# Design review: a minibinder against a Helicobacter FeoA-like protein

The target was a ferrous iron transporter FeoA-like domain-containing protein from Helicobacter, possibly a single domain of it.

Target sequence: MSLLECQKNKRYTILDITTPDLDLKERLMSFGIATGVEFELLQHSLRKATFSIAIERAQVALRSSEAKHILVRPL

Starting 92-residue minibinder: NVSKKKKEFTKEDIEEMMEELRELIEKIKRHVSESLADYFEEMFEELEKEYEEFEKNSEEDDEDEEDDEEILEDFIEFLEHFRRQMKKLLKR

The two are predicted to dock like this:
């Protein structure tokens, strides 16, 4: 499943980031998004164009176009 | 009419938060990174579009005013998380 299907206030582990775009991967890594990282879904915007997640008590906003490439599993 | 007044108060809070986010993005551009600020500007523009579309639809359907209030409160929560992200970057 991807981050797009996550439920509010549930925790997940990142399995893989499935994009060939190296610039995107570097930006995600700078936010702390990498394989094996645990996070909680906090909220999404009105039409789910953006998502906010919690990683190590930091909030990270992501666009849906980015979130669709982030594969996860529930904890 | 209490529900209607609370809905308009919530909209004022959203608009105020969005102005604050614009200011924070400008600070990130100045003090952190133009590249990161450009990234956040793109996200902010999408949020503005979402809010404008929400307001247009809610004006057409008066019977769902209480549901709209909950949706707007959830949106404020999202904006608060976005604000926290930017404030943390500026603190660093």
């Amino acid at each position: 499943m991807s981050l797009l299907e996550c439920q509010k206030n549930k925790r997940y582990t990142i399995l893989d980031i499935t994009t060939p775009d190296l610039d995107l991967k570097e930006r995600l890594m700078s936010f702390g998004i990498a394989t094996g990282v645990e996070f909680e879904l906090l909220q999404h915007s009105l039409r789910k164009a953006t998502f906010s997640i919690a990683i190590e008590r930091a909030q990270v906003a992501l666009r849906s176009s980015e979130a669709k490439h982030i594969l996860v599993r529930p904890l | 009419n209490v529900s209607k007044k609370k809905k308009e108060f919530t909209k004022e809070d959203i608009e105020e938060m969005m102005e604050e986010l614009r200011e924070l993005i400008e600070k990130i551009k100045r003090h952190v990174s133009e590249s990161l600020a450009d990234y956040f500007e793109e996200m902010f523009e999408e949020l503005e579009k979402e809010y404008e579309e929400f307001e247009k639809n809610s004006e057409e359907d008066d019977e769902d005013e209480e549901d709209d209030e909950e949706i707007l409160e959830d949106f404020i929560e999202f904006l608060e998380h976005f604000r926290r992200q930017m404030k943390k970057l500026l603190k660093r």

All structures were computer models, and effects on binding were predicted by evaluating their interfaces rather than measured.

The binder lay against the target with two helices. Helix 2 ran from Tyr39, beside target Arg27 and Phe31, to Glu50 and Phe54 at the target's Ser45–Ala49 loop. Helix 3 crossed the target's strands with Phe78, His81 and Gln85.

## The strand face and adjoining loop

Trial 1, p.Gln85Met, replaced a glutamine that rested against target Gln59 and Val60 and hydrogen-bonded to the backbone of target Ala61. Predicted affinity decreased sharply, and the binder could not be placed reliably. Methionine has similar reach but no amide, so the missing hydrogen bond was the likely cause.

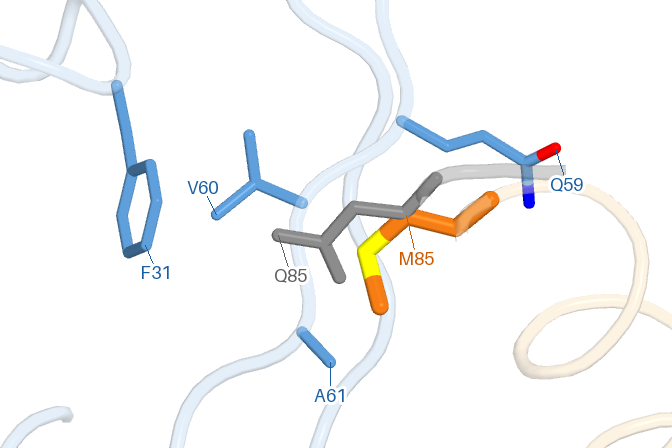
The p.Gln85Met edit near target Gln59, Val60 and Ala61, with the old side chain gray, the new one orange and target residues blue. These views use one predicted model apiece and draw its polar contacts as dashes; the description keeps to bonds found in a majority of the models.

Trial 2 paired p.His81Tyr with p.Gln85Trp, changing the same glutamine and a histidine that touched target Leu42, Ser52 and Gln59. The pair ranked far lower, with no dependable binding geometry. Losing the amide may again have sufficed, although two bulkier rings could also have crowded the strands.

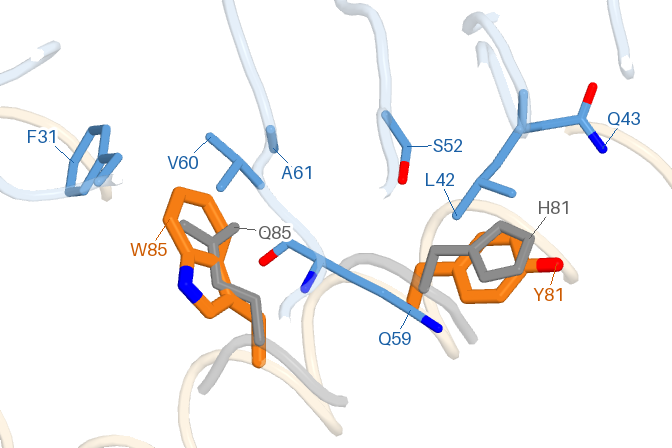
The p.His81Tyr and p.Gln85Trp edits near target Leu42, Ser52, Gln59 and Ala61.

Trial 3 combined p.Glu50Asp and p.Phe54His. Both original residues touched target Leu46, and Glu50 hydrogen-bonded to target Ser45 and the loop backbone. A large decrease in predicted affinity followed, leaving the new contacts uncertain. Aspartate may have fallen short of the loop, or histidine may have covered the leucine poorly.

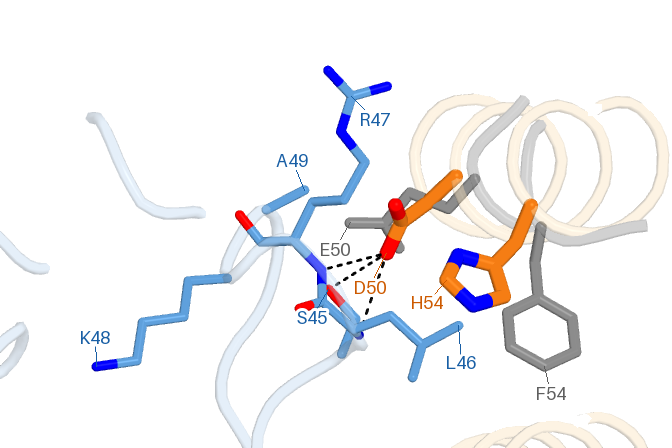
The p.Glu50Asp and p.Phe54His edits beside the target's Ser45–Ala49 loop.

## Helix 1 and the contacts along helix 2

Trial 4 made p.Glu12Lys in helix 1, where the glutamate had no persistent target contact. The design ranked higher and became the incumbent. Lysine had no persistent partner either, so contacts did not explain the gain; reducing the binder's net negative charge was one possibility.

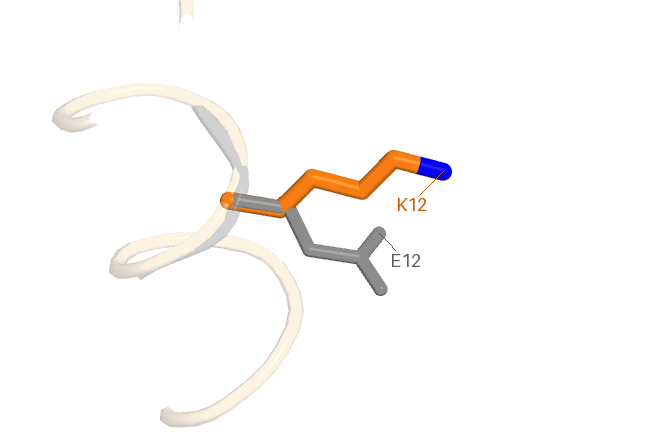
The p.Glu12Lys edit, with no target residue near enough to draw.

Trial 5 introduced p.Phe40Tyr, p.Glu53Asn and p.Phe75Tyr. Phe40 had grazed target Phe31, Glu53 had formed a salt bridge with target Arg47, and Phe75 had lain against target Ser45 and Leu46. Predicted affinity decreased steeply, and the docking became uncertain. Either the lost charge pair or the burial of new hydroxyls could have been responsible.

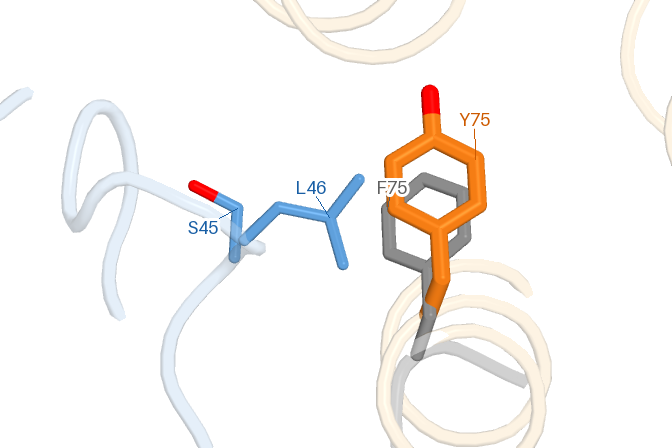
The p.Phe75Tyr edit beside target Ser45 and Leu46.

Trial 6 made p.Glu42Asp, p.Glu50Tyr and p.Tyr51Ala. Glu42 had paired with target Arg63, Glu50 had hydrogen-bonded to the loop, and Tyr51 had touched target Leu46. This variant ranked far below the incumbent and had no trustworthy placement. As in trial 3, losing Glu50 was a plausible but unisolated cause, since tyrosine cannot reproduce a carboxylate's hydrogen bonds.

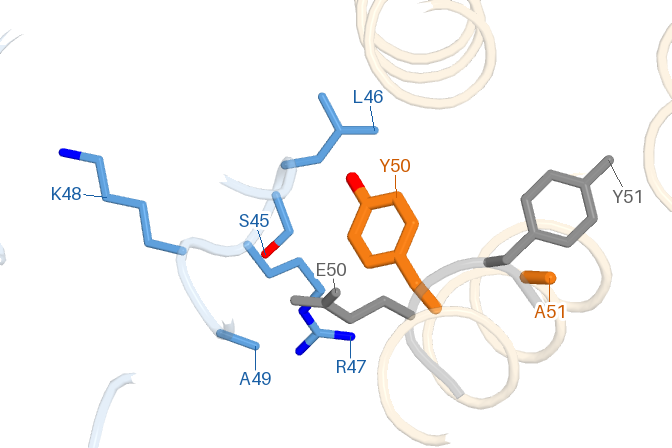
The p.Glu50Tyr and p.Tyr51Ala edits at the target's Ser45–Ala49 loop.

Trial 7 brought together p.Tyr39Gln, p.Glu53Trp and p.Glu77Gln. Tyr39 had sat among target Arg27, Phe31 and Arg63 while hydrogen-bonding to target Glu66. Glu53 and Glu77 had formed salt bridges with target Arg47 and Lys8, respectively. The result ranked much lower, without a well-defined complex. Removing an aromatic contact and both charge pairs together probably cost too much.

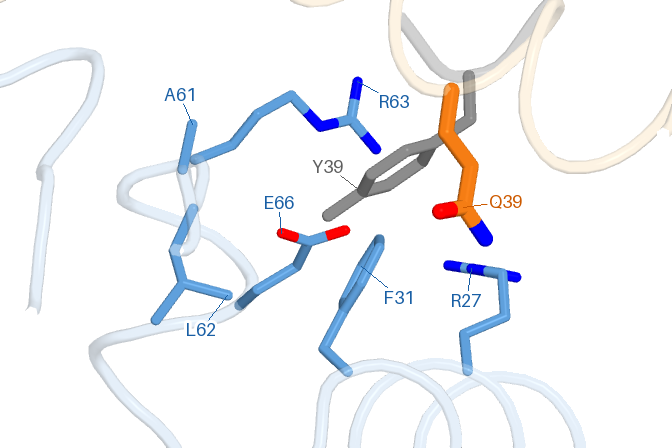
The p.Tyr39Gln edit among target Arg27, Phe31, Arg63 and Glu66.

## The target's Leu42 and Phe31 patches

Trial 8 tested p.His81Tyr alone, replacing a histidine that touched target Leu42 and Gln59 in the incumbent. Predicted affinity decreased. Tyrosine kept those neighbours and added target Gln43 and Ser52, so the contacts offered no clear reason for the loss.

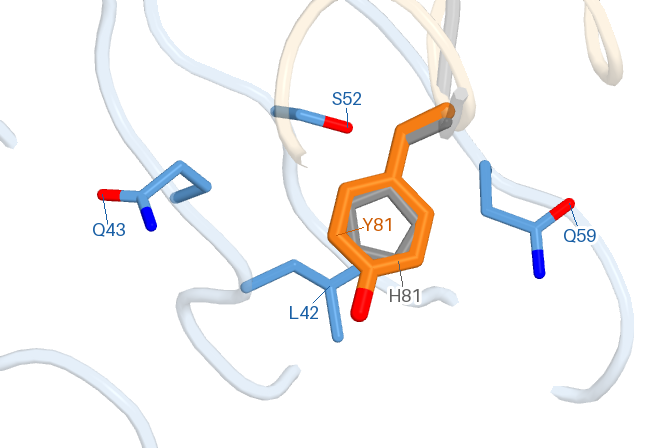
The p.His81Tyr edit beside target Leu42, Gln43, Ser52 and Gln59.

Trial 9 combined p.Leu36Tyr, p.Tyr39Leu and p.Glu42Asp. Leu36 and Tyr39 had both met target Phe31, while Glu42 had paired with target Arg63. The design ranked far lower, and its position on the target was unresolved. Together with trial 7, this suggested a need for Tyr39's ring and hydroxyl, though neither trial isolated it.

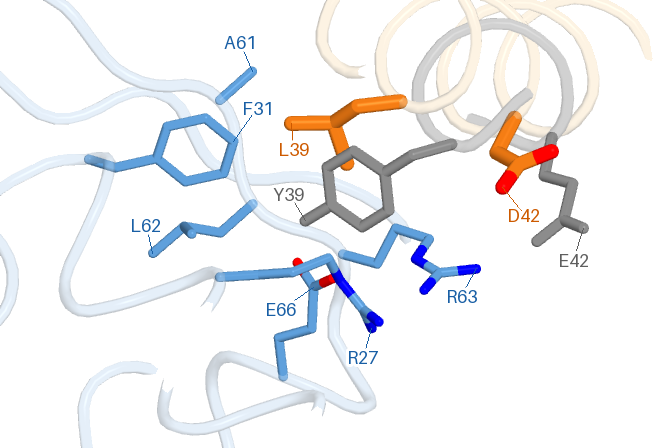
The p.Tyr39Leu and p.Glu42Asp edits near target Arg27, Phe31, Arg63 and Glu66.

Trial 10, p.His81Val, again changed the histidine beside target Leu42 and Gln59. The decrease in predicted affinity was large, and no reliable arrangement emerged. Short, branched valine probably could not span a surface that both histidine and tyrosine reached, and it also suits helices poorly.

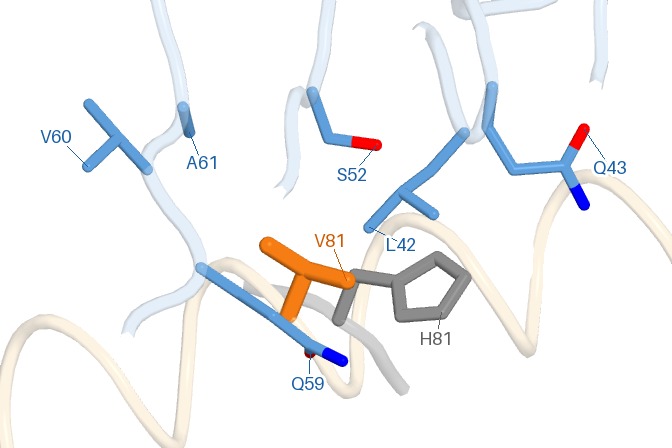
The p.His81Val edit near target Leu42, Ser52 and Gln59.

## Around target Gln59 and the rim

Trial 11 made p.Ile71Lys and p.Arg84Ala. Ile71 had only brushed target Leu46, and Arg84 had leaned on target Gln59. Predicted affinity increased, and both edits joined Lys12 in the incumbent. The new residues touched those same partners only lightly, while binder Phe78 reached target Ala61 and His81 gained a hydrogen bond to target Ser52. Small, helix-favoring alanine may have let helix 3 settle better, but lysine could also have contributed.

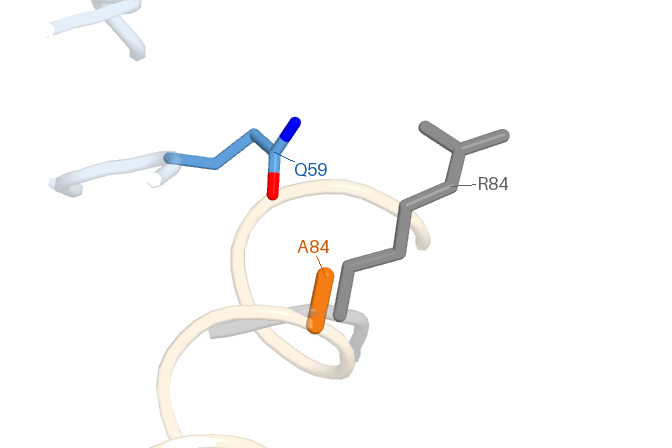
The p.Arg84Ala edit beside target Gln59.

Trial 12 introduced p.Glu42Pro, p.His81Tyr and p.Lys88Arg. Glu42 had formed a salt bridge with target Arg63, and His81 had met target Leu42, Ser52 and Gln59. Lys88 had skimmed target Arg57 and Ala58. The combination ranked higher, and all three edits were carried forward.

Pro42 gave up the salt bridge, Tyr81 added target Gln43 but lost the hydrogen bond to target Ser52, and Arg88 settled against target Ala58. Binder Ala84 now rested on target Gln59, while Phe78 left target Ala61. Because p.His81Tyr alone had ranked lower, the gain probably depended on its companion edits or the changed background. The contacts did not explain why proline, which usually strains a helix, was tolerated.

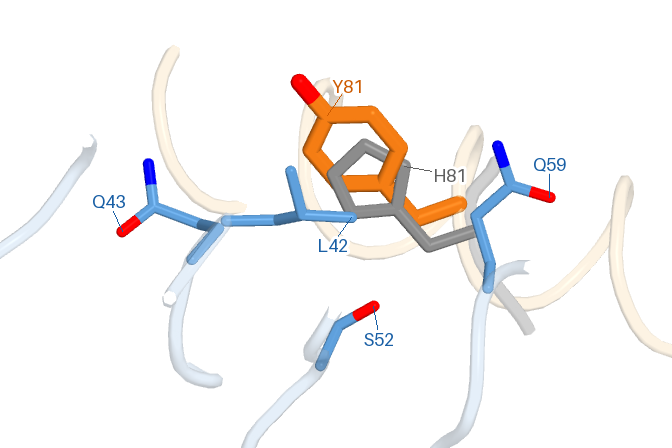
The p.His81Tyr edit among target Leu42, Gln43, Ser52 and Gln59.

## Helix 3 across the loop and strands

Trial 13 paired p.Phe75Val with p.Phe78Trp. Phe75 had covered target Ser45 and Leu46, and Phe78 had nestled between the target's Gln43–Ser45 and Thr50–Ser52 stretches. Predicted affinity decreased greatly, with no credible docking. Tryptophan may have been too large for that site, and valine may have left the loop poorly covered.

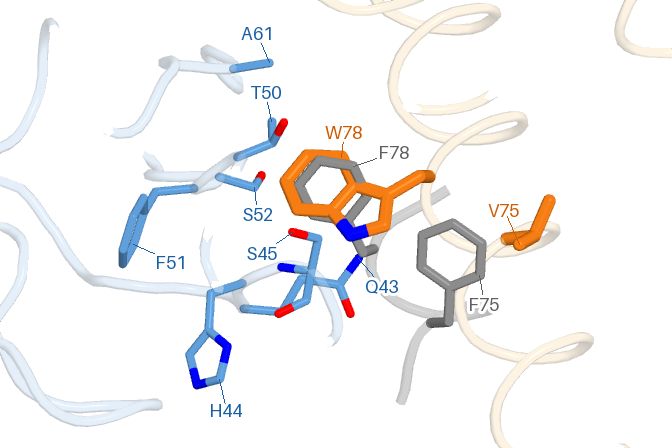
The p.Phe75Val and p.Phe78Trp edits near target Gln43–Ser45 and Thr50–Ser52.

Trial 14 made p.Leu47Thr, p.Ala84Gly and p.Gln85Asp. Binder Leu47 had lightly touched target Ser45 and Thr50, Ala84 had met target Gln59, and Gln85 had bonded to the backbone of target Ala61. The variant ranked far lower, and its interface could not be modelled reliably. Loss of the amide fitted the earlier results at position 85, though glycine and threonine could also have weakened the helices.

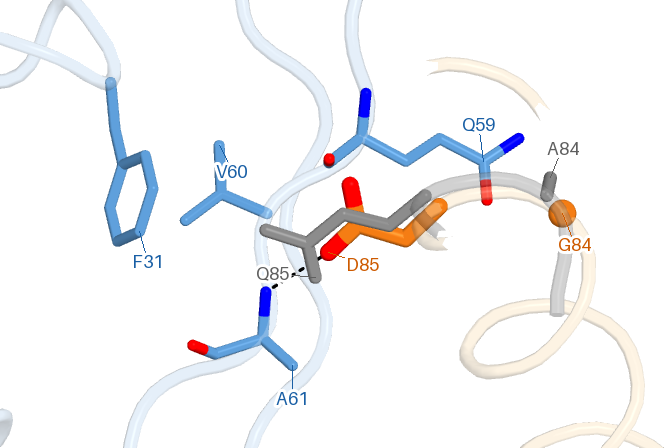
The p.Ala84Gly and p.Gln85Asp edits near target Gln59, Val60 and Ala61.

Trial 15 combined p.Pro42Lys, p.Asn57Gln and p.Phe75Gln. Pro42 had grazed target Arg63, Asn57 had lacked a regular partner, and Phe75 had touched target Ser45 and Leu46. Predicted affinity was essentially unchanged, so the incumbent stayed.

Lys42 remained marginal, Gln57 hydrogen-bonded to target Arg47, and Gln75 kept its neighbours while bonding to the backbone of target Leu46. Binder Glu46 traded target Ala49 for a salt bridge with target Arg63, but binder Glu50 and Tyr51 lost their packing against target Leu46. The gains and losses seemed to cancel.

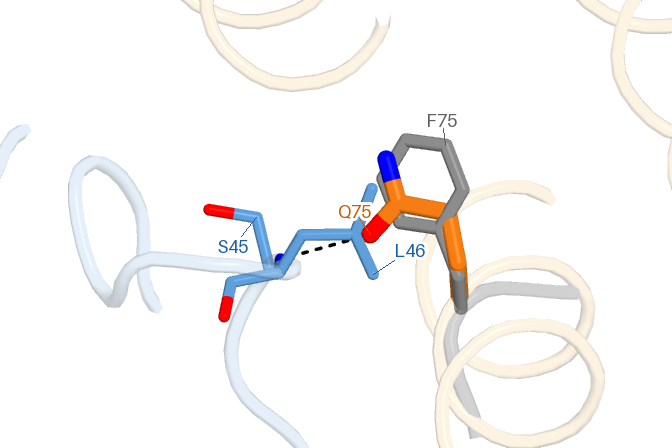
The p.Phe75Gln edit beside target Ser45 and Leu46.

Trial 16 made p.Phe78Ile and p.Ala84Leu, changing the ring that spanned the target's strands and the alanine beside target Gln59. It ranked lower and was not kept. Leu84 still met target Gln59, but Ile78 retained only target Gln43, His44 and Ser52. Despite new hydrogen bonds elsewhere, binder Tyr51 and Phe75 also lost loop contacts. Isoleucine probably underfilled a site suited to a flat ring.

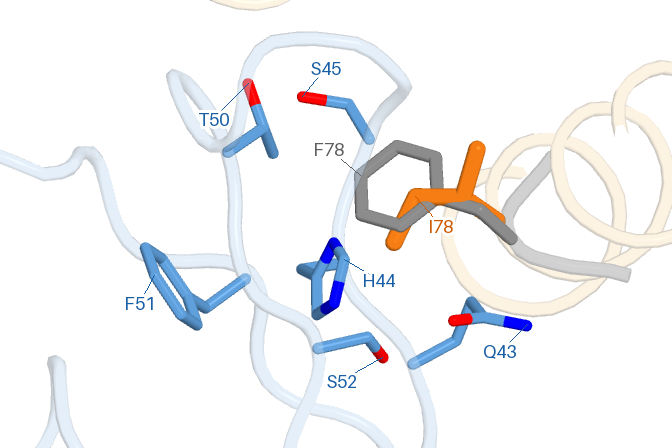
The p.Phe78Ile edit near target Gln43–Ser45 and Thr50–Ser52.

## The whole interface

The best design came from trial 12 and ranked far higher than the start. It carried p.Glu12Lys, p.Glu42Pro, p.Ile71Lys, p.His81Tyr, p.Arg84Ala and p.Lys88Arg, and its interface was predicted with confidence.

Final sequence: NVSKKKKEFTKKDIEEMMEELRELIEKIKRHVSESLADYFEPMFEELEKEYEEFEKNSEEDDEDEEDDEEKLEDFIEFLEYFRAQMKRLLKR

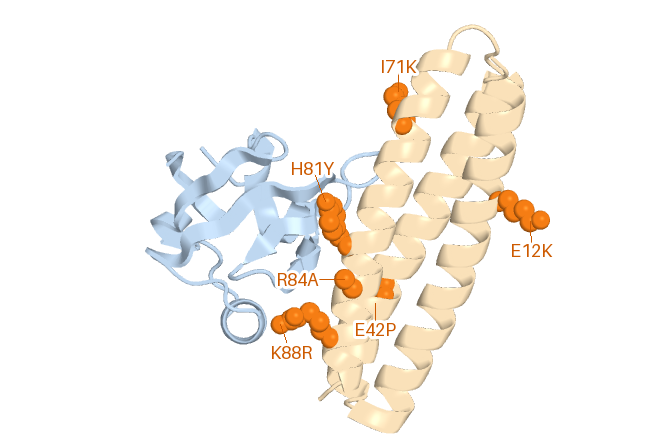
The final complex, with the target pale blue, the binder pale orange and side chains that differ from the start as orange spheres.

The predictions favored a binder that hydrogen-bonded to exposed target backbone, through Gln85 at target Ala61 and Glu50 at the Ser45–Ala49 loop. They also favored well-fitted rings: Phe78 across the strands, Tyr39 beside target Phe31 and Glu66, and histidine or, in some backgrounds, tyrosine at position 81. Among these positions, only 81 and 85 were tested by single edits.

Binder positions 12, 42, 71, 84 and 88 left room for change, and every accepted set of edits made the binder less negative or left its net charge unchanged. The predictions argued against replacing Gln85 or putting valine at position 81 and, more tentatively, against replacing Glu50 or Tyr39 or resizing Phe78. Extra contacts alone did not assure higher predicted affinity.